The target is 50S ribosomal protein L6 from unclassified Pelagibacteraceae.

Target sequence: MSRLARNPINIPEDIKISLNNNTINFEGKLGKSMTTLPDGILIDMKDNLLHFTGENKALLGTVYANVKNEIIGNTKGFEKRLELIGTGYKANVSGKILVLSLGYSHDINFKIPEGITIKVEKNIVSVTGTSKQLVGQVAAEIKSFRKPEPYKGKGVRYEGEKVYRKEGKKK

Starting binder, the first reference: DEEFKREFDELMKAYDKVSEQLVKAREELNKNPDSEEAEARLQELLQKWLIYEELYDRMEEEAAKQ

Predicted starting complex, target first:
Amino acid sequence: MSRLARNPINIPEDIKISLNNNTINFEGKLGKSMTTLPDGILIDMKDNLLHFTGENKALLGTVYANVKNEIIGNTKGFEKRLELIGTGYKANVSGKILVLSLGYSHDINFKIPEGITIKVEKNIVSVTGTSKQLVGQVAAEIKSFRKPEPYKGKGVRYEGEKVYRKEGKKK
Amino acid sequence: DEEFKREFDELMKAYDKVSEQLVKAREELNKNPDSEEAEARLQELLQKWLIYEELYDRMEEEAAKQ
Repeated sequence: MSRLARNPINIPEDIKISLNNNTINFEGKLGKSMTTLPDGILIDMKDNLLHFTGENKALLGTVYANVKNEIIGNTKGFEKRLELIGTGYKANVSGKILVLSLGYSHDINFKIPEGITIKVEKNIVSVTGTSKQLVGQVAAEIKSFRKPEPYKGKGVRYEGEKVYRKEGKKK
Repeated sequence: DEEFKREFDELMKAYDKVSEQLVKAREELNKNPDSEEAEARLQELLQKWLIYEELYDRMEEEAAKQ
């Protein structure tokens, strides 16, 4: 009977991983993190490999993905890029605050959380950090402040959306 | 279609309202950064906004088929 994917994860040389009962600690060149295993999932570290076992396929897959993300985050990091589209829409980083001009009566001040770096070039806002979840949450909040406008395309969007398809949809 | 356009406009109004609420929720959290209630409110609004974003995407795709 085949279970879910049991291929072990190879531990890169630029990260240190420790297991303490139901916790996993990650210490990489970009940062440190910790996660807690849910009941029913076992992780074993042997010969620089992480082995995963469990009876719940969905939970095992989630844990496997989360551990991979912690390794990536603490070695390479995660990035989300946002594009501000529209006359007068702009962003600027002032100290630890991202200041957004998105057509409201006043600018929006977004305090940049610990573990997140935000850079602005022209109309592109880059959100980087070691936590995939935190990077995703920060990017989603910034995007939420100004929804995509359906006829002219003004708004905050993820970079990499197909621009010429959006122009056809604006008819 | 005039009925589709009306429905789209109503979605946009609801979407705008949630975005405005999100801006205010962020401002409240800025004033009270340790407030669990302000954080929970912000997260609740983000989930609502994501639902509207999905609806918007579906209606935009339908409009493109016209």

The structures and the binding changes below all come from a computer model's predictions; nothing here has been measured in a lab.

## Candidate 1: E20K, R26Q, Y56L, E61D

Applied to the reference, the four substitutions E20K, R26Q, Y56L and E61D are predicted to disfavor binding, so the starting binder stays the reference. In it, Arg26 on helix 1 packs against the target's Phe110 and Phe145 and forms a salt bridge with the target's Glu141. Glu20 and Tyr56 make only slight contacts, and Glu61 makes no steady one. The model cannot place the variant reliably, so its new contacts are unknown. Losing the positive charge of Arg26 is a plausible cost, but the four changes are not separated.

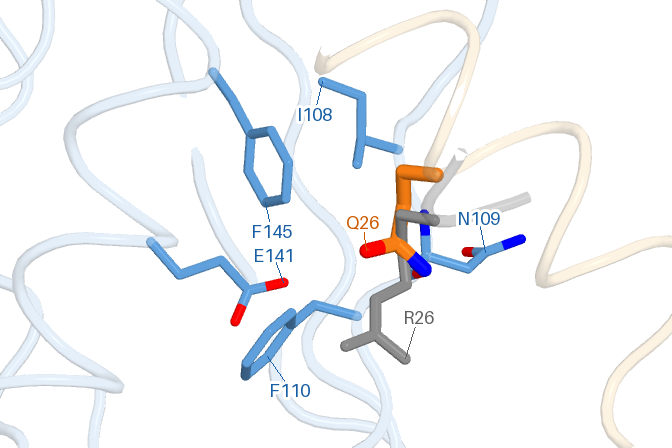
Close-up of R26Q, with the old side chain in gray, the new one in orange and target residues Ile108, Asn109, Phe110, Glu141 and Phe145 in blue. The close-ups each come from a single predicted structure, whose polar contacts are dashed; the description keeps to bonds found in a majority of the models.

## Candidate 2: L46F, Y56W

L46F and Y56W on the binder: predicted binding up vs. the reference. Both substitutions are carried forward. On helix 2, Leu46 packs on the target's Glu141; Phe46 reaches Ala140 as well. Tyr56 only grazes target residues Pro148 and Pro150, while Trp56 packs on Lys147 and Pro150. Nearby, the binder's Glu60 gains a hydrogen bond to the backbone of the target's Tyr164, and Ala63 now packs on that tyrosine. The larger aromatic side chains probably cover more of the target, though the pair is tested only together.

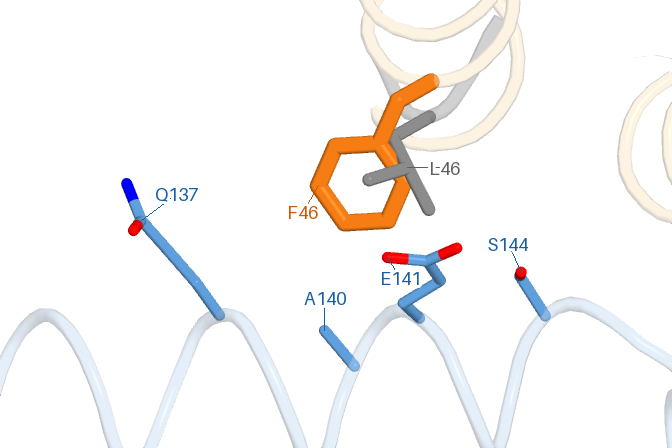
Close-up of L46F, with target residues Gln137, Ala140, Glu141 and Ser144 drawn.

## Candidate 3: A14L

According to the prediction, A14L makes the binder no better or worse at holding the target, and the reference is unchanged. Position 14 lies on helix 1 but has no steady contact with the target, either as Ala or as Leu. The binder's Met12 does lose its packing on the target's Lys147, with no visible penalty. A larger greasy side chain presumably gains little where it has no target surface to cover.

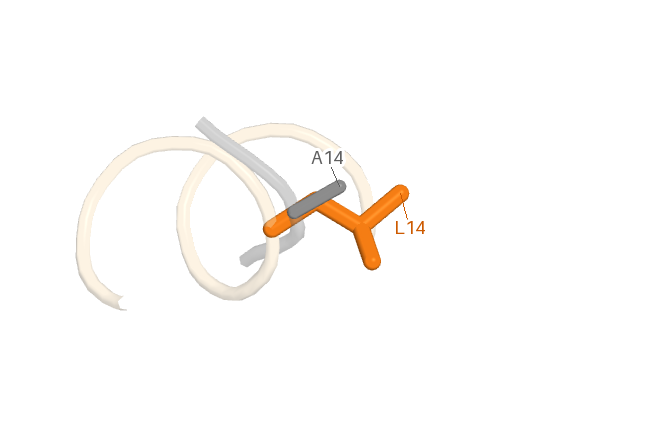
Close-up of A14L, with no target residue close enough to be drawn.

## Candidate 4: E27K

Applied to the reference, E27K is predicted to disfavor binding, and it is not kept. Glu27, on helix 1, packs on the target's His106 and hydrogen-bonds to it. With Lys27 the model offers no dependable placement, so there is no new contact to compare. This is a single substitution, so the predicted loss belongs to it alone. Reversing the charge from negative to positive is the likely problem.

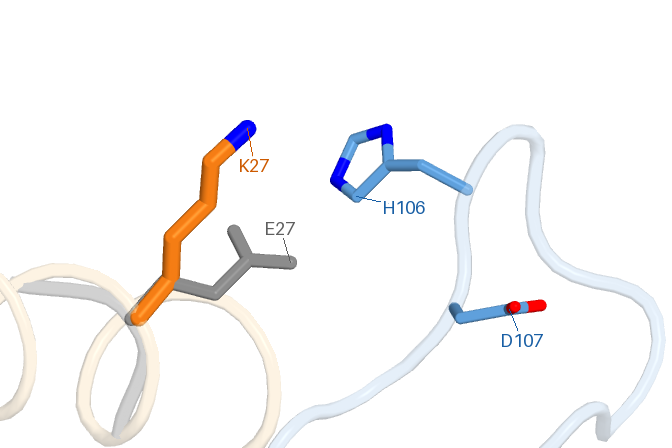
Close-up of E27K, with target residues His106 and Asp107 drawn.

## Candidate 5: E27D

E27D on the binder: predicted binding flat vs. the reference, which stays as it is. Asp27 keeps both the hydrogen bond to the target's His106 and the packing against it. Asp is one carbon shorter than Glu but carries the same negative charge. Read beside E27K, this suggests that the sign of the charge matters more here than the length of the side chain.

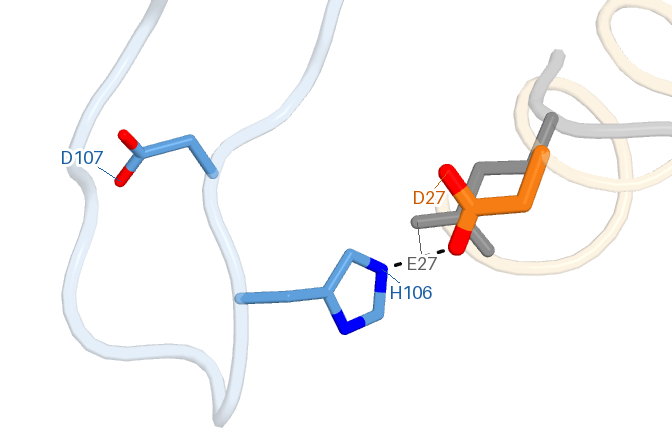
Close-up of E27D, with target residues His106 and Asp107 drawn.

## Candidate 6: F46L, W56Q

According to the prediction, F46L and W56Q together make the binder worse at holding the target, so Phe46 and Trp56 remain. Leu46 still packs on the target's Glu141 but no longer on Ala140. Gln56 hydrogen-bonds to the target's Lys147, whereas Trp56 packs on Lys147 and Pro150. The binder's Met12 and Ala63 also lose packing, on Lys147 and Tyr164 respectively. One new hydrogen bond apparently does not repay the lost aromatic surface, although the two changes cannot be weighed separately.

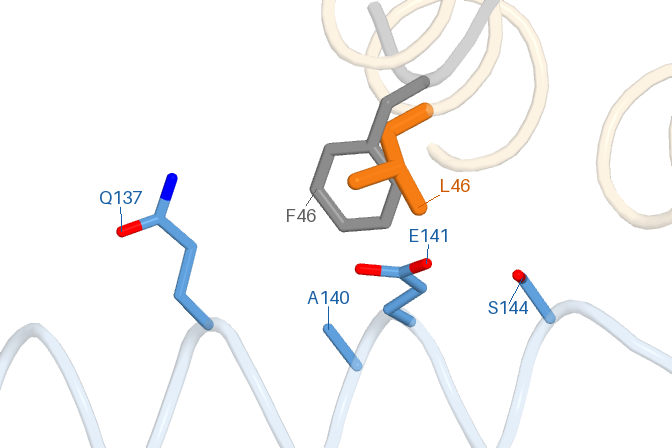
Close-up of F46L, with target residues Gln137, Ala140, Glu141 and Ser144 drawn.

## Candidate 7: L42Y

Applied to the reference, L42Y is predicted to favor binding, and it is carried forward. Leu42, on helix 2, only grazes the target's Glu141. Tyr42 packs on that residue and hydrogen-bonds to it, and the binder's Phe46 gains packing on Ser144. The gain comes despite two apparent costs: Glu27 loses its contacts with His106, and Glu60 now sits near the target's Glu161, which has the same charge. Tyr probably suits this spot because it offers both an aromatic face and a polar group.

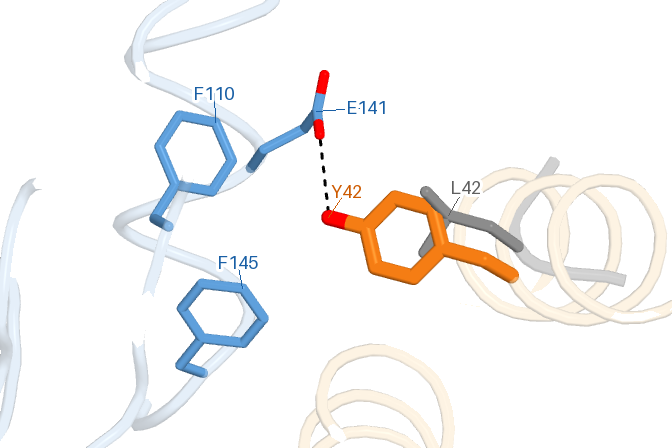
Close-up of L42Y, with target residues Phe110, Glu141 and Phe145 drawn.

## Candidate 8: F8M, E20R, F46N, E60Y

F8M, E20R, F46N and E60Y on the binder: predicted binding far down vs. the reference, and none is kept. In the reference, Phe8 packs on the target's Tyr164, and Phe46 packs on Ala140, Glu141 and Ser144. Glu60 packs on Tyr164 and hydrogen-bonds to its backbone, while Glu20 barely meets Tyr104. The variant has no reliable modelled placement. Replacing Phe46 with polar Asn is one likely cost, but the blame cannot be divided among the four.

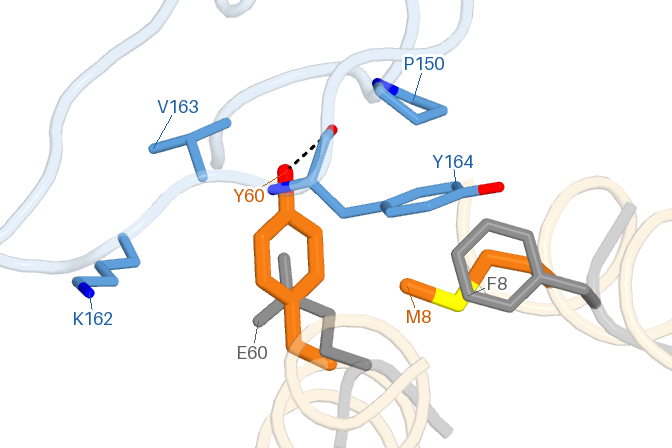
Close-up of E60Y and F8M, with target residues Pro150, Lys162, Val163 and Tyr164 drawn.

## Candidate 9: P33E

According to the prediction, P33E makes the binder no better or worse at holding the target, so Pro33 stays. This position is in the loop between the two helices, where Pro33 has no steady target contact. Glu33 comes only just within reach of the target's Lys111. The charges are opposite, but so slight a contact probably adds little.

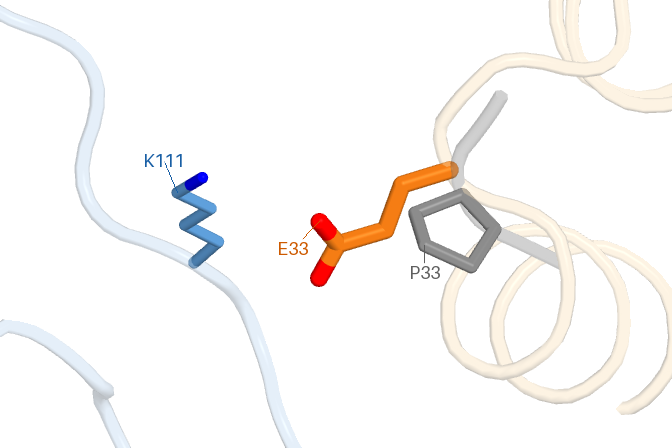
Close-up of P33E, with target residue Lys111 drawn.

## Candidate 10: M12K, W49Y, E53N, E60Q

Applied to the reference, M12K, W49Y, E53N and E60Q are together predicted to disfavor binding strongly, and the reference stands. Met12 packs on the target's Glu149 and Pro150, and Trp49 on Ala140, Lys143 and Ser144. Glu53 forms a salt bridge with Lys143, and Glu60 holds Tyr164. The variant cannot be placed with any confidence. E53N removes the charge that pairs with Lys143, a plausible part of the loss, but the substitutions are not tested singly here.

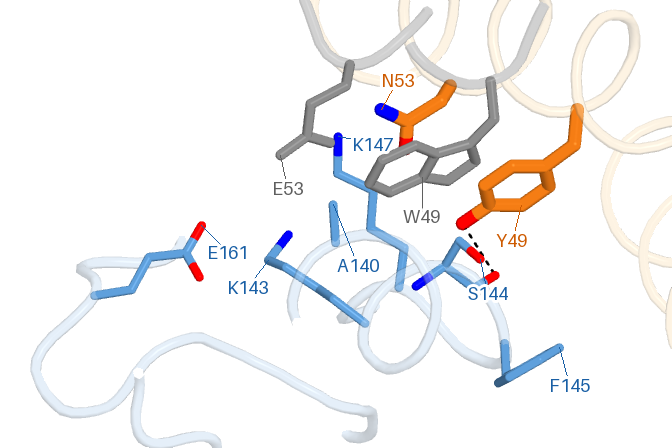
Close-up of W49Y and E53N, with target residues Ala140, Lys143, Ser144, Phe145, Lys147 and Glu161 drawn.

## Candidate 11: E53Y

E53Y on the binder: predicted binding far down vs. the reference, so Glu53 is retained. Glu53, on helix 2, forms a salt bridge with the target's Lys143 while lying near the like-charged Glu161. The model finds no trustworthy placement for the Tyr53 variant. With only one substitution, the large predicted loss can be assigned to this position. Neutral Tyr cannot replace the negative charge facing Lys143, which is the likeliest reason.

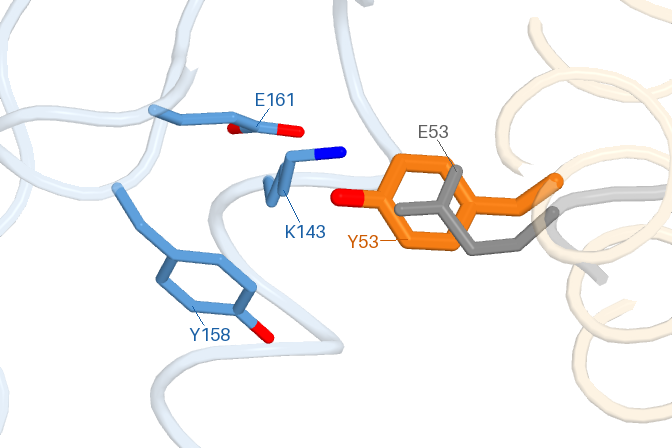
Close-up of E53Y, with the variant laid onto the earlier design's pose and target residues Lys143, Tyr158 and Glu161 drawn.

## Candidate 12: F8N, S19F, L22V, W49F

According to the prediction, F8N, S19F, L22V and W49F together make the binder far worse at holding the target, and all four are dropped. In the reference, Phe8 packs on the target's Tyr164 and Leu22 on Phe145. Ser19 hydrogen-bonds to the backbone of Ser144, and Trp49 packs on Ala140, Lys143 and Ser144. No dependable variant structure is available. S19F gives up a polar group that makes a hydrogen bond, which may contribute, but the four effects stay entangled.

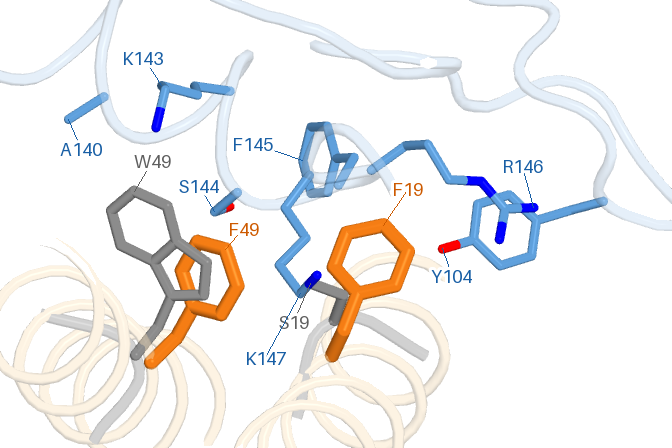
Close-up of S19F and W49F, with the variant laid onto the earlier design's pose and target residues Tyr104, Ala140, Lys143, Ser144, Phe145, Arg146 and Lys147 drawn.

## Candidate 13: M12Q, Y42N

Applied to the reference, M12Q and Y42N are together predicted to disfavor binding strongly, so Met12 and Tyr42 stay. Met12 packs on the target's Glu149 and Pro150; Tyr42 packs on Glu141 and hydrogen-bonds to it. The variant's placement is too uncertain to read. Both changes bring in a more polar side chain with less greasy or aromatic surface, a likely disadvantage, but neither is isolated.

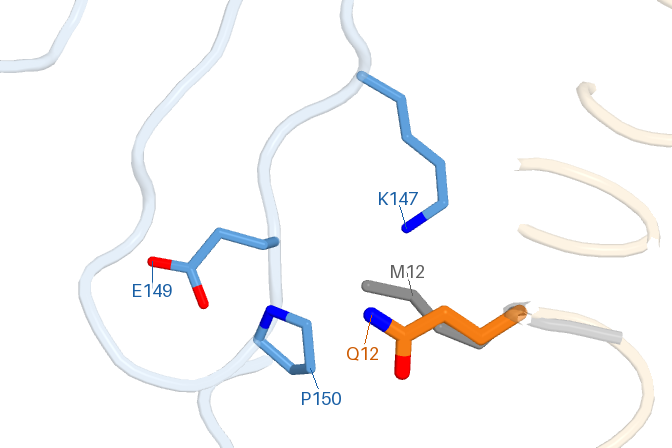
Close-up of M12Q, with the variant laid onto the earlier design's pose and target residues Lys147, Glu149 and Pro150 drawn.

## Candidate 14: K5E, A38L, D57K, E60N

K5E, A38L, D57K and E60N on the binder: predicted binding up vs. the reference, and all four are carried forward. Lys5 has no steady contact, whereas Glu5 forms a salt bridge with the target's Lys169 and a hydrogen bond to Tyr164. Asp57 and Glu60 both sit near the like-charged Glu161. Lys57 touches it lightly, and Asn60 keeps its hold on Tyr164 while adding Val163. Position 38 has no steady target contact before or after. Better charge matching is a reasonable explanation, but no single substitution can claim the gain. Some contacts are lost too, including Arg26's salt bridge and Tyr42's hydrogen bond, both with Glu141.

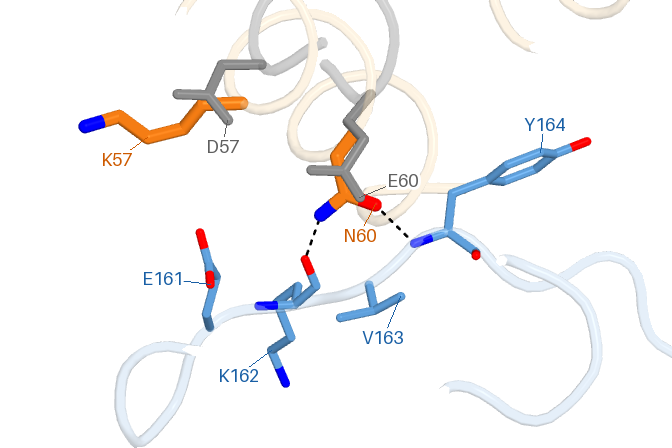
Close-up of E60N and D57K, with target residues Glu161, Lys162, Val163 and Tyr164 drawn.

## Candidate 15: E39Q, E44Q

According to the prediction, E39Q and E44Q together make the binder no better or worse at holding the target, and the reference keeps both Glu residues. Both positions are on helix 2, and neither has a steady target contact before or after. Removing two negative charges probably matters little where no target partner is near.

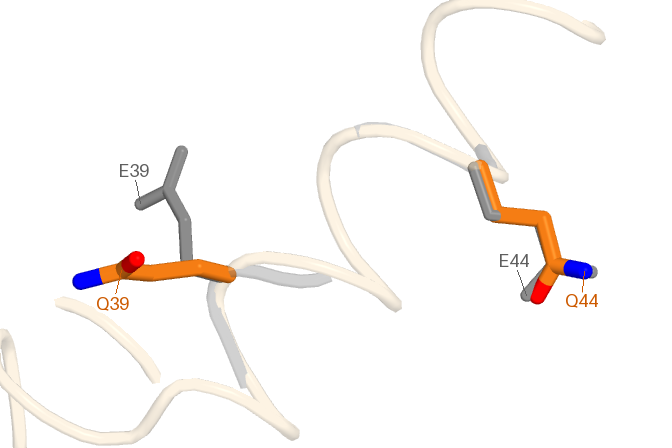
Close-up of E39Q and E44Q, with no target residue close enough to be drawn.

## Candidate 16: F8Y, V23F, E53M, A63R

Applied to the reference, F8Y, V23F, E53M and A63R are together predicted to disfavor binding strongly, and none is kept. Tyr8 barely meets the target's Tyr164, where Phe8 packs on both Pro150 and Tyr164. Phe23 keeps Tyr104 but loses Ile108 and Phe145. Met53 still packs on Lys143 without the salt bridge, and Arg63 still packs on Tyr164. The missing negative charge at position 53 is a likely contributor, though the shares remain unknown.

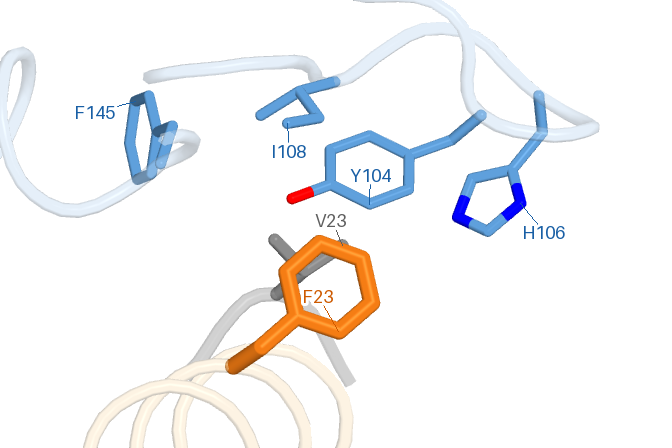
Close-up of V23F, with target residues Tyr104, His106, Ile108 and Phe145 drawn.

## Candidate 17: K17E, K24A

K17E and K24A on the binder: predicted binding flat vs. the reference, which is left unchanged. Both positions are on helix 1, without steady target contact in either form. Elsewhere, Glu27 regains its contacts with the target's His106, while Asn60 loses its packing on Tyr164. The contacts do not show whether these shifts offset each other.

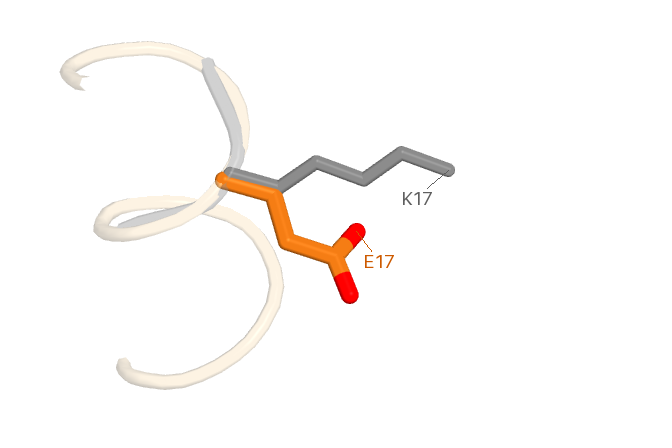
Close-up of K17E, with no target residue close enough to be drawn.

## The final reference

The best design is the one reached with candidate 14. It carries K5E, A38L, L42Y, L46F, Y56W, D57K and E60N, and is predicted to bind far better than the starting binder.

Final binder: DEEFEREFDELMKAYDKVSEQLVKAREELNKNPDSEELEARYQELFQKWLIYEELWKRMNEEAAKQ

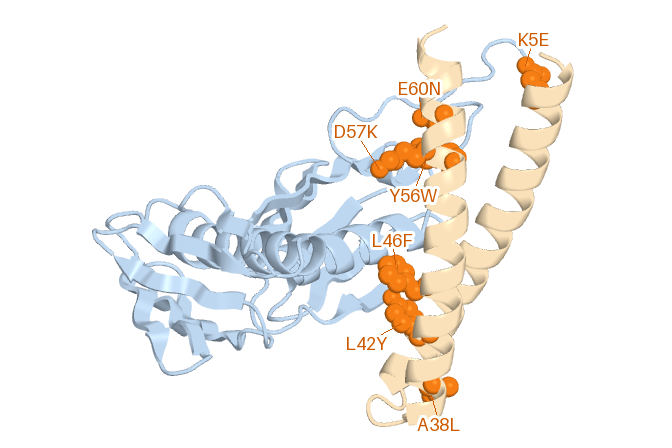
The whole final complex, with the target in pale blue, the binder in pale orange and the side chains that differ from the start as orange spheres.

## What this target wants from a binder

The predictions favor a negative charge at position 53, facing the target's Lys143. E53Y alone is heavily penalized, and the sets containing Asn or Met there also fare far worse. At position 27, Glu and Asp are equivalent while Lys is worse, so a positive charge is best avoided beside His106.

Helix 2 also favors aromatic surface. Tyr at 42 is supported by a single substitution. Phe46 and Trp56 are supported as a pair, gaining when introduced and losing when replaced by Leu and Gln. Trp49 looks worth keeping, since both sets that replace it, with Tyr or Phe, do far worse, but it is never tested alone.

On helix 1, the predictions favor keeping Phe8 against Pro150 and Tyr164, and Met12 near Lys147. Every set that changes either one does far worse, always alongside other changes. Ser19, Leu22, Val23 and Arg26 also touch the target, and the evidence for keeping them is equally indirect.

Near the target's Tyr164, Glu161 and Lys169, the favored combination is Glu5, Lys57 and Asn60, introduced together with Leu38. It suggests matching acid to Lys169 and avoiding excess negative charge by Glu161. Positions without steady target contact, such as 14, 17, 24, 39 and 44, offer little predicted return in the changes tried.